# Editing a minibinder against a Chelativorans VOC family protein

The target is a VOC family protein from Chelativorans.

Target sequence: MSAIELAPGETGEPRGGVIAYLMLDGTTKAAALYEKAFGAKEVARHPVDEKGRTMHLHLYINGGSLMIGDPYPEYGQSAQTPAAVTLTLCVDDVDFWWNRAIATEGIEVVMPLEKMFWGDRYGQVRDPFGVSWAVVGK

Starting binder: MEILEELKERLKKALEEIEKNGESKYYDMFEEKSKDKKVLVSMGITRNGFISVIVLVPNKPPLHIFEYLDDNEKESIKKILEAVEKVLQ

Co-folded model of the target and the binder:
């Protein structure tokens, strides 16, 4: 059973000028979490091995691509918690995006959604994989 | 090289399965040994012709190849194989 079908006009190609590729322990679980928290749409999932790992999983979030994959230690890849990076979601309905995110089990509020001195509303969360996300909008 | 020929065959099979069965997506993964090294290759193709190939070689960064299948399938496959060949050296 195919988990996800592309909508009419969607091609499954990478979207955006810069795309993050995250190495996360539990990539298929991360994809499910991001679908719930951020409305992610899965457009590709390479074969999952008997340990539940996949080398490549491609998501569309807010019109752009995020790519993720599991670490493969037998090939010299070390599992590491992502650090010093914040993925920013610039959205048109900041309350909708924020409320969906914080209602998702496992999402931790780091900075509550507040209006900033430059006029945007901004909030920050961290997911169970240690990835930091910001939601920004009007 | 055994890995390149295997990848070429699997890419061709994936294209055939998409056309033959009307599949929207086709994914495959294989491991091959080359000079005491195991190489893991994962690949996917969508019906619109977008190809993704990920290659893991011990102690090297992952190779991520994304290629759009144009009118010349042989040229697209050739580009992918050339990229993989460079990583294997």
């Amino acid at each position: 059973m195919s988990a996800i079908e592309l909508a009419p006009g969607e091609t499954g190609e990478p979207r955006g000028g810069v795309i993050a590729y995250l190495m996360l322990d539990g990539t298929t679980k991360a994809a499910a979490l991001y679908e719930k928290a951020f409305g992610a749409k899965e457009v590709a999932r390479h074969p999952v091995d008997e340990k539940g790992r996949t080398m490549h999983l491609h998501l569309y979030i807010n019109g752009g691509s995020l790519m993720i994959g599991d670490p493969y230690p037998e090939y010299g890849q070390s599992a590491q918690t992502p650090a010093a990076v914040t993925l920013t979601l610039c959205v048109d309905d900041v309350d909708f995006w924020w409320n969906r995110a914080i209602a998702t089990e496992g999402i931790e509020v780091v900075m509550p959604l507040e209006k900033m001195f430059w006029g945007d509303r901004y909030g920050q969360v961290r997911d169970p994989f240690g990835v930091s996300w910001a939601v920004v909008g009007k | 090289m055994e890995i390149l020929e295997e990848l070429k065959e699997r890419l061709k099979k994936a294209l055939e399965e998409i056309e033959k069965n009307g599949e929207s997506k086709y994914y495959d993964m294989f491991e091959e040994k080359s000079k005491d090294k195991k190489v893991l290759v994962s690949m996917g193709i969508t019906r619109n012709g977008f190809i993704s190939v990920i290659v893991l070689v011990p102690n090297k960064p992952p190779l991520h190849i994304f290629e759009y299948l144009d009118d010349n399938e042989k040229e697209s496959i050739k580009k992918i194989l050339e990229a993989v060949e460079k990583v294997l050296q």

Every structure and binding change here is a computed prediction, not a measurement.

## Mutant 1

Binder Met29 rests on target Pro47, while binder Lys38 and Gly44 graze target Tyr75 and His46. Is p.Met29Ala/p.Lys38Leu/p.Gly44Asp enhancing, neutral or detrimental against the starting design, our reference?

Result: Detrimental to predicted affinity. Leu38 meets target Tyr75, but binder Tyr27 loses target Ala44 and His46. Asp44 may bring charge into the interface without a partner.

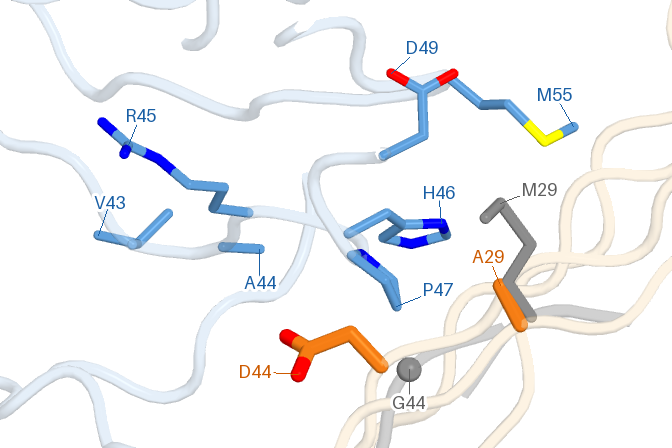
p.Met29Ala/p.Gly44Asp near target Ala44 to Pro47, with old side chains gray, new ones orange and target residues blue. Only one of the repeated predictions is pictured each time, with dashes for its possible hydrogen bonds; a bond that most other predictions lack is treated as absent in the text.

## Mutant 2

Binder Gly44 skims target His46, and binder Phe50 covers the target's Gly12–Glu13–Pro14 loop. If only improvements make the budget, does p.Gly44Phe/p.Phe50Arg qualify?

Result: No, predicted binding falls sharply. No reliable bound structure emerges, so contacts cannot explain why.

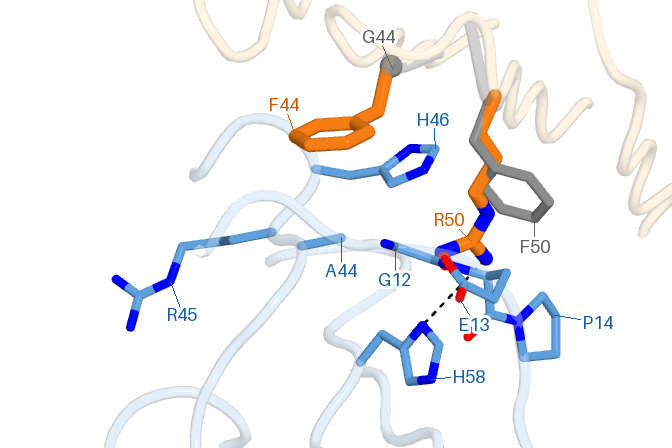
p.Gly44Phe/p.Phe50Arg with target Gly12 to Pro14 and Ala44 to His46.

## Mutant 3

Binder Ser24 has no stable partner, whereas Phe50 lies against target Gly12 to Pro14. Is p.Ser24Gln/p.Phe50Gln a downgrade?

Result: Yes, a predicted downgrade, with uncertain docking. Losing the aromatic ring may matter in this background.

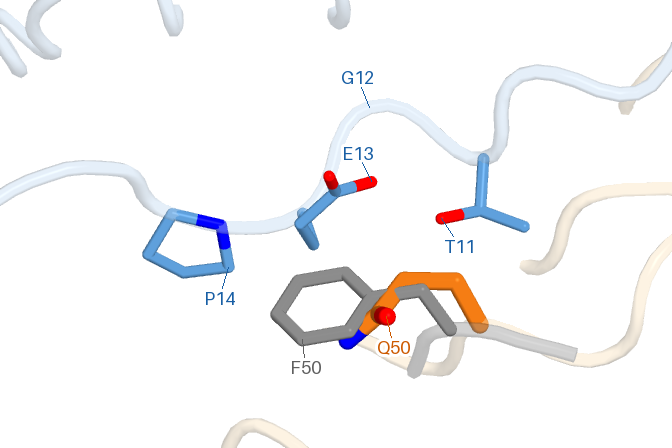
p.Phe50Gln beside target Thr11 to Pro14.

## Mutant 4

Binder Tyr27 spans target Ala44 to Pro47, and Met43 brushes target His46. Binder Thr46 grazes target Thr11, on which binder Asn48 rests. How does p.Tyr27Ser/p.Met43Phe/p.Thr46Asn/p.Asn48Tyr fare?

Result: Better in the prediction, so it becomes the reference. Ser27 keeps only target Pro47, and Phe43 makes little contact. Asn46 hydrogen-bonds to target Thr11's backbone, while Tyr48 covers target Leu6 and Thr11. The backbones of binder Gly44 and Ser52 now bond to target His46, suggesting closer seating, though no single edit can claim credit.

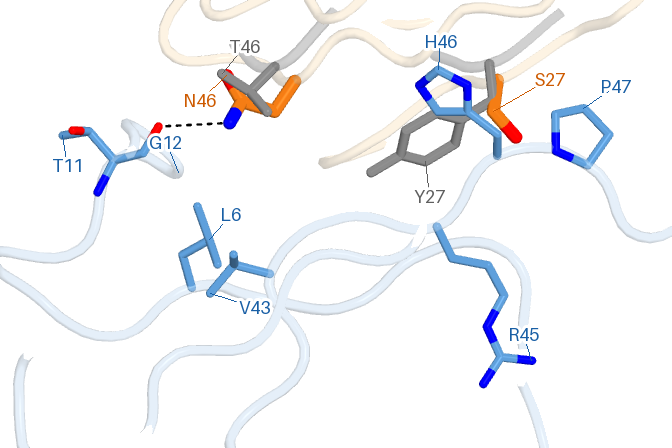
p.Tyr27Ser/p.Thr46Asn near target Thr11, His46 and Pro47.

## Mutant 5

Binder Leu40, on strand 2, and Leu56, on strand 3, share target Met55, Tyr72 and Tyr75. Binder Ser24 grazes target Glu5. How would you classify p.Ser24Trp/p.Leu40Phe/p.Leu56Met?

Result: Detrimental, as modelled. Trp24 finds no lasting partner. Phe40 and Met56 keep the leucines' partners, but binder Lys38 and Tyr68 lose packing against target Glu74 and Thr11. Shape may matter here as well as hydrophobicity.

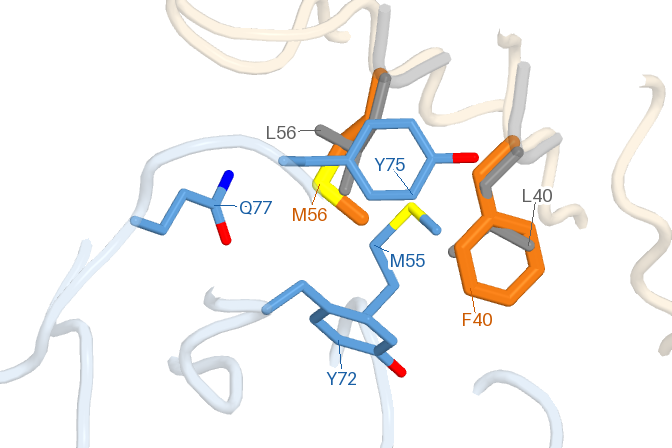
p.Leu40Phe/p.Leu56Met against target Met55, Tyr72 and Tyr75.

## Mutant 6

Binder Phe50 covers target Gly12 to Pro14, and binder Leu56 sits against target Met55, Tyr72 and Tyr75. Does p.Phe50Lys/p.Leu56His earn a place in the budget?

Result: It doesn't; expected binding drops steeply, with no dependable placement. Histidine may be too polar for that patch, but the lysine could also be responsible.

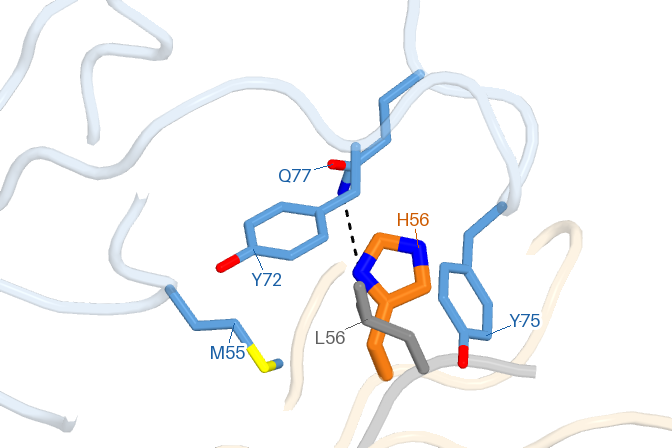
p.Leu56His among target Met55, Tyr72, Tyr75 and Gln77.

## Mutant 7

Binder Ile54 touches target Met55 and His56, while binder His64, on strand 4, meets target Tyr21. Should p.Ile54Ala/p.His64Tyr count as a downgrade?

Result: No, a predicted upgrade, and our new reference. Ala54 keeps only target Met55, Tyr64 stays on target Tyr21, and binder Asn59 gains a backbone bond with target Tyr75. The smaller alanine may ease the fit, or the tyrosine may pack better.

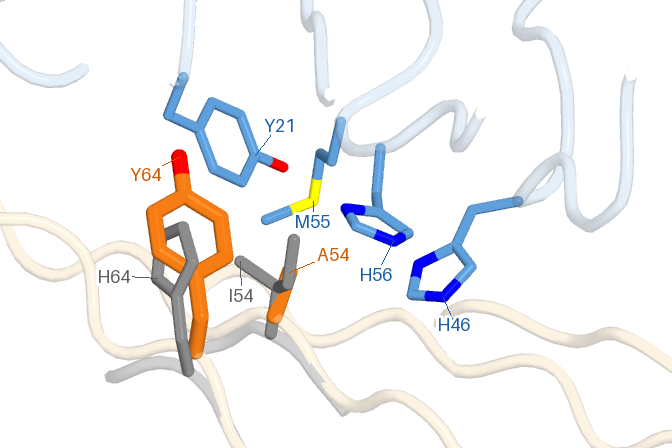
p.Ile54Ala/p.His64Tyr beside target Tyr21, Met55 and His56.

## Mutant 8

Binder Asp28 grazes target Pro47, and Lys38 bonds to target Glu74's backbone. Binder Phe50 covers target Gly12 to Pro14, while Leu56 meets target Met55, Tyr72, Tyr75 and Gln77. How does p.Asp28Ser/p.Lys38Tyr/p.Phe50Tyr/p.Leu56Asp compare?

Result: Far worse in the prediction, with no trustworthy complex. Aspartate's charge in a largely hydrophobic patch is one suspect.

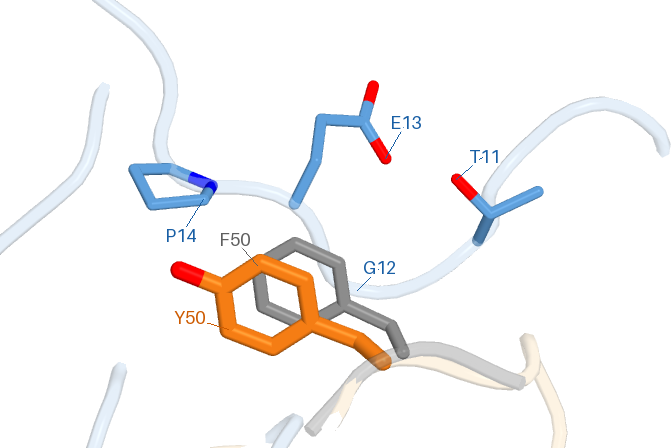
p.Phe50Tyr, overlaid on the earlier design's pose, near target Thr11 to Pro14.

## Mutant 9

Binder Lys25, Val41 and Val53 lightly touch target Ala3, Met55 and His46, respectively. Binder Tyr68 hydrogen-bonds to target Thr11. Is p.Lys25Glu/p.Val41Ala/p.Val53Pro/p.Tyr68Trp enhancing, neutral or detrimental?

Result: Strongly detrimental to computed affinity. Glu25 has no stable contact, and Trp68 trades target Thr11 for Glu13. Proline lacks a backbone NH, so Pro53 may disrupt the binder's sheet.

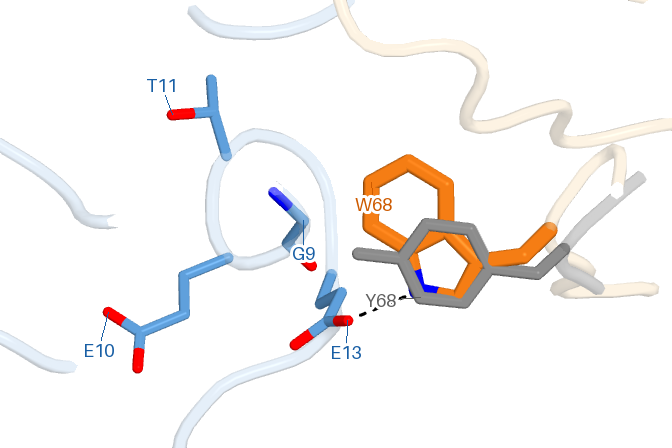
p.Tyr68Trp near target Thr11 and Glu13.

## Mutant 10

Binder Gly44's backbone bonds to target His46, and binder Val55 skims target Met55. Is p.Gly44Leu/p.Val55Tyr worth funding?

Result: No, predicted binding plunges. Leu44 reaches target Ala44 but loses the His46 bond, and binder Leu40 loses its backbone bond to target Tyr75. Tyr55 hardly meets the target and might strain the binder's fold.

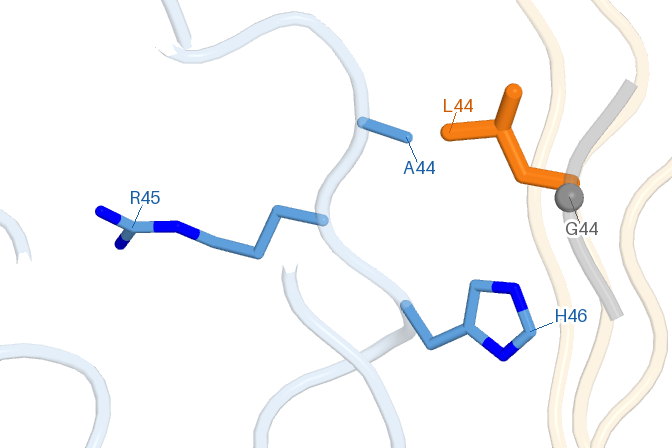
p.Gly44Leu beside target Ala44, Arg45 and His46.

## Mutant 11

Binder Lys25 grazes target Ala3, Gly44 bonds to target His46, and Phe50 covers target Gly12 to Pro14. Is p.Lys25Glu/p.Gly44Phe/p.Phe50Arg a step down?

Result: No, a predicted step up, and it becomes the reference. Glu25 contacts target Ala3 and bonds to target Ile4's backbone. Phe44 packs against target Ile4 and Ala44, while Arg50 bonds to target Thr11 and lies along Gly12 and Glu13.

All three edits appeared in losing mutants, so context evidently matters. Perhaps the earlier p.Tyr27Ser made room for Phe44 near target Ala44.

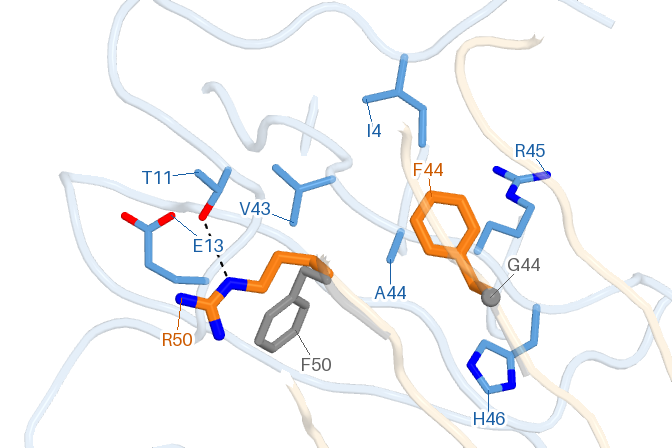
p.Gly44Phe/p.Phe50Arg with target Ile4, Thr11, Glu13 and Ala44.

## Mutant 12

Binder Glu25, Ser42 and Arg50 hydrogen-bond to target Ile4, His46 and Thr11, respectively. How does p.Glu25Lys/p.Ser42Asp/p.Arg50Gln fare?

Result: Worse, as modelled. Asp42 keeps the bond to target His46, but Lys25 lets go of target Ala3 and Ile4, and Gln50 loses target Thr11. A looser hold on the target's N-terminal stretch is a plausible cause.

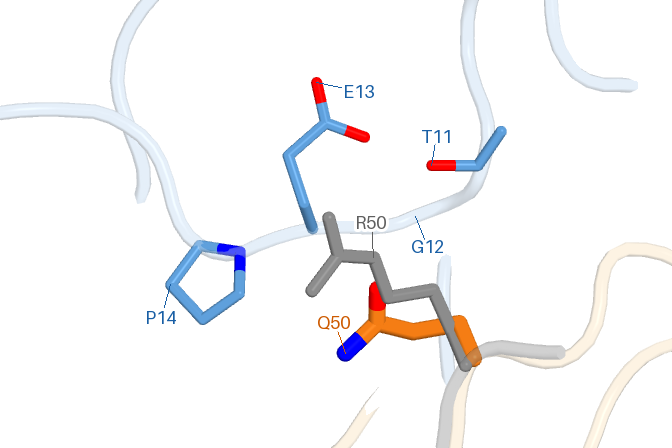
p.Arg50Gln along target Thr11 to Pro14.

## Mutant 13

On binder strand 3, Arg50 bonds to target Thr11 and Ser52 to target His46. Which class fits p.Arg50Pro/p.Ser52Asn?

Result: Severely detrimental to predicted affinity. Asn52 adds a bond to target His56, yet binder positions 46, 48 and 50 all lose contacts with target Thr11. Proline may distort the strand and neighbouring turn.

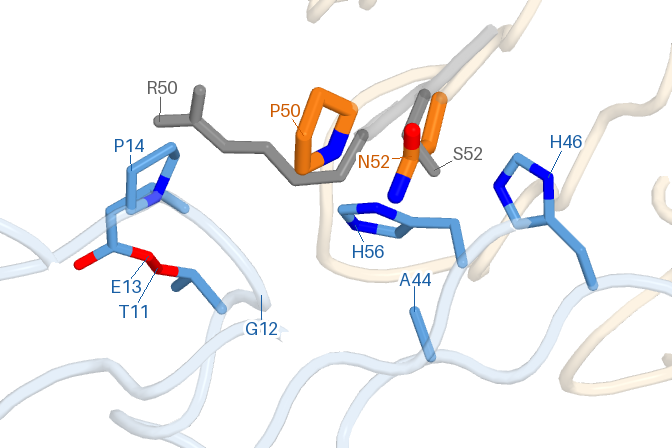
p.Arg50Pro/p.Ser52Asn near target Thr11, His46 and His56.

## Mutant 14

Binder Lys38 holds target Glu74 and Tyr75, Leu40 contacts target Met55, Tyr72 and Tyr75, and Val53 grazes target His46. Does p.Lys38Glu/p.Leu40Gln/p.Val53Ser make the budget?

Result: No, expected binding falls a long way. Glu38 loses target Glu74, possibly through charge repulsion, and polar Gln40 loses target Tyr72. Ser53 might also weaken the binder's core.

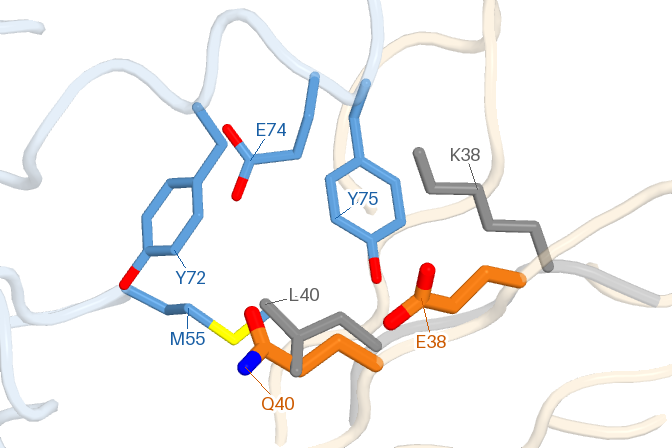
p.Lys38Glu/p.Leu40Gln beside target Met55, Tyr72, Glu74 and Tyr75.

## Mutant 15

Binder Leu40 and Ala54 touch target Met55, with Leu40 also reaching Tyr72 and Tyr75. Binder Ser42 and Ser52 bond to target His46. Is p.Leu40Lys/p.Ser42Gly/p.Ser52Asp/p.Ala54Ile a downgrade?

Result: Yes, a predicted downgrade. Lys40 keeps leucine's partners, and Ile54 adds target His46 and His56. However, Gly42 and Asp52 each give up a bond to target His46, which may outweigh the extra packing.

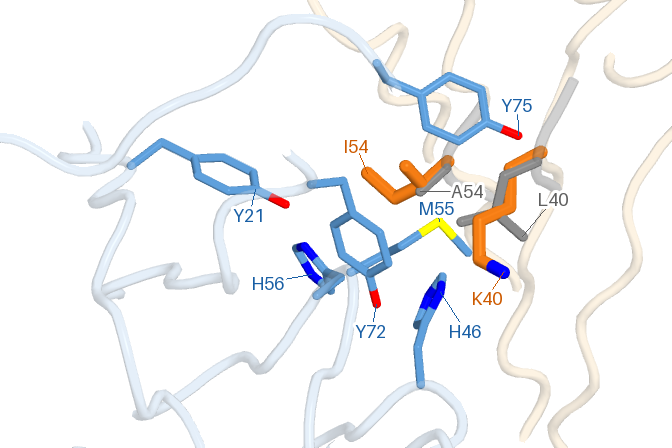
p.Leu40Lys/p.Ala54Ile around target His46, Met55, His56 and Tyr75.

## Mutant 16

Binder Lys38 bonds to target Glu74, Ser52 bonds to target His46, and Ala54 touches target Met55. How does p.Lys38Glu/p.Ser52Pro/p.Ala54Val compare?

Result: Much worse in the prediction. Val54 gains target His46 and His56, but Glu38 loses target Glu74, and Pro52 has no hydroxyl to offer target His46. Charge repulsion and a distorted strand could both contribute.

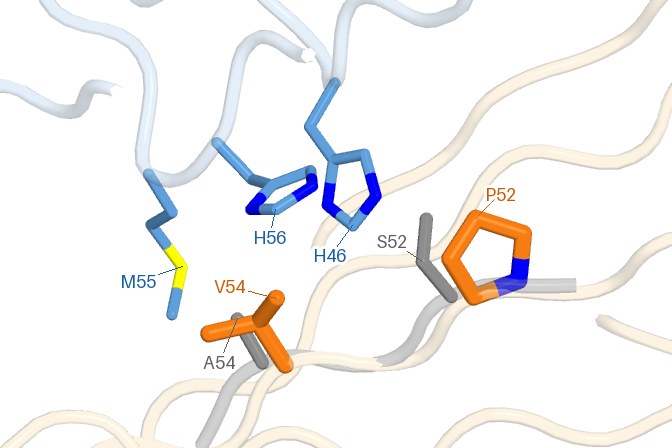
p.Ser52Pro/p.Ala54Val near target His46, Met55 and His56.

## What the target wants

The best design is mutant 11, which also carries the edits of mutants 4 and 7. Its interface is confidently modelled, and its predicted binding far exceeds the starting design's.

Final binder: MEILEELKERLKKALEEIEKNGESEYSDMFEEKSKDKKVLVSFFINRYGRISVAVLVPNKPPLYIFEYLDDNEKESIKKILEAVEKVLQ

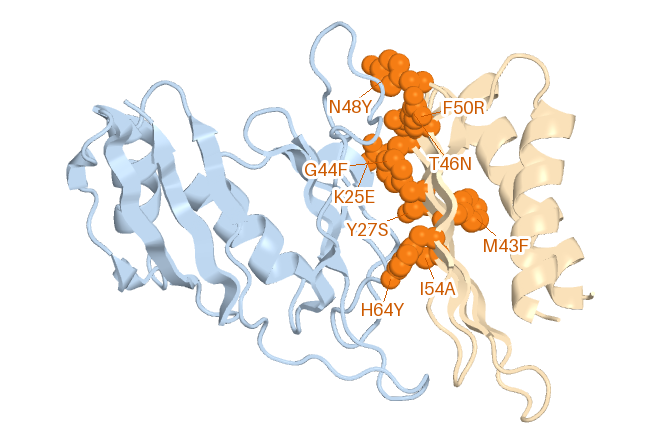
The final complex, target pale blue and binder pale orange, with side chains changed from the start as orange spheres.

The predictions favor a sheet with polar and hydrophobic patches, though edits always came in groups, so individual preferences are inferences. At the centre, small hydroxyl side chains, binder Ser42 and Ser52, bond to target His46, with compact Ala54 nearby.

On one side, binder Leu40 and Leu56 supply hydrophobic cover for target Met55, Tyr72 and Tyr75, with positive Lys38 beside target Glu74. Aromatic binder Tyr64 meets target Tyr21, and Phe66 meets target Pro14, His56 and Met67.

On the other side, binder Glu25, Asn46 and Arg50 offer hydrogen bonds to target Ile4 and Thr11, backed by the rings of binder Phe44 and Tyr48. Phe44 and Arg50 are favored only alongside the other retained edits.

The predictions argue against prolines in binder strand 3, negative charge at binder position 38, polar replacements for the two leucines, and added bulk at position 54.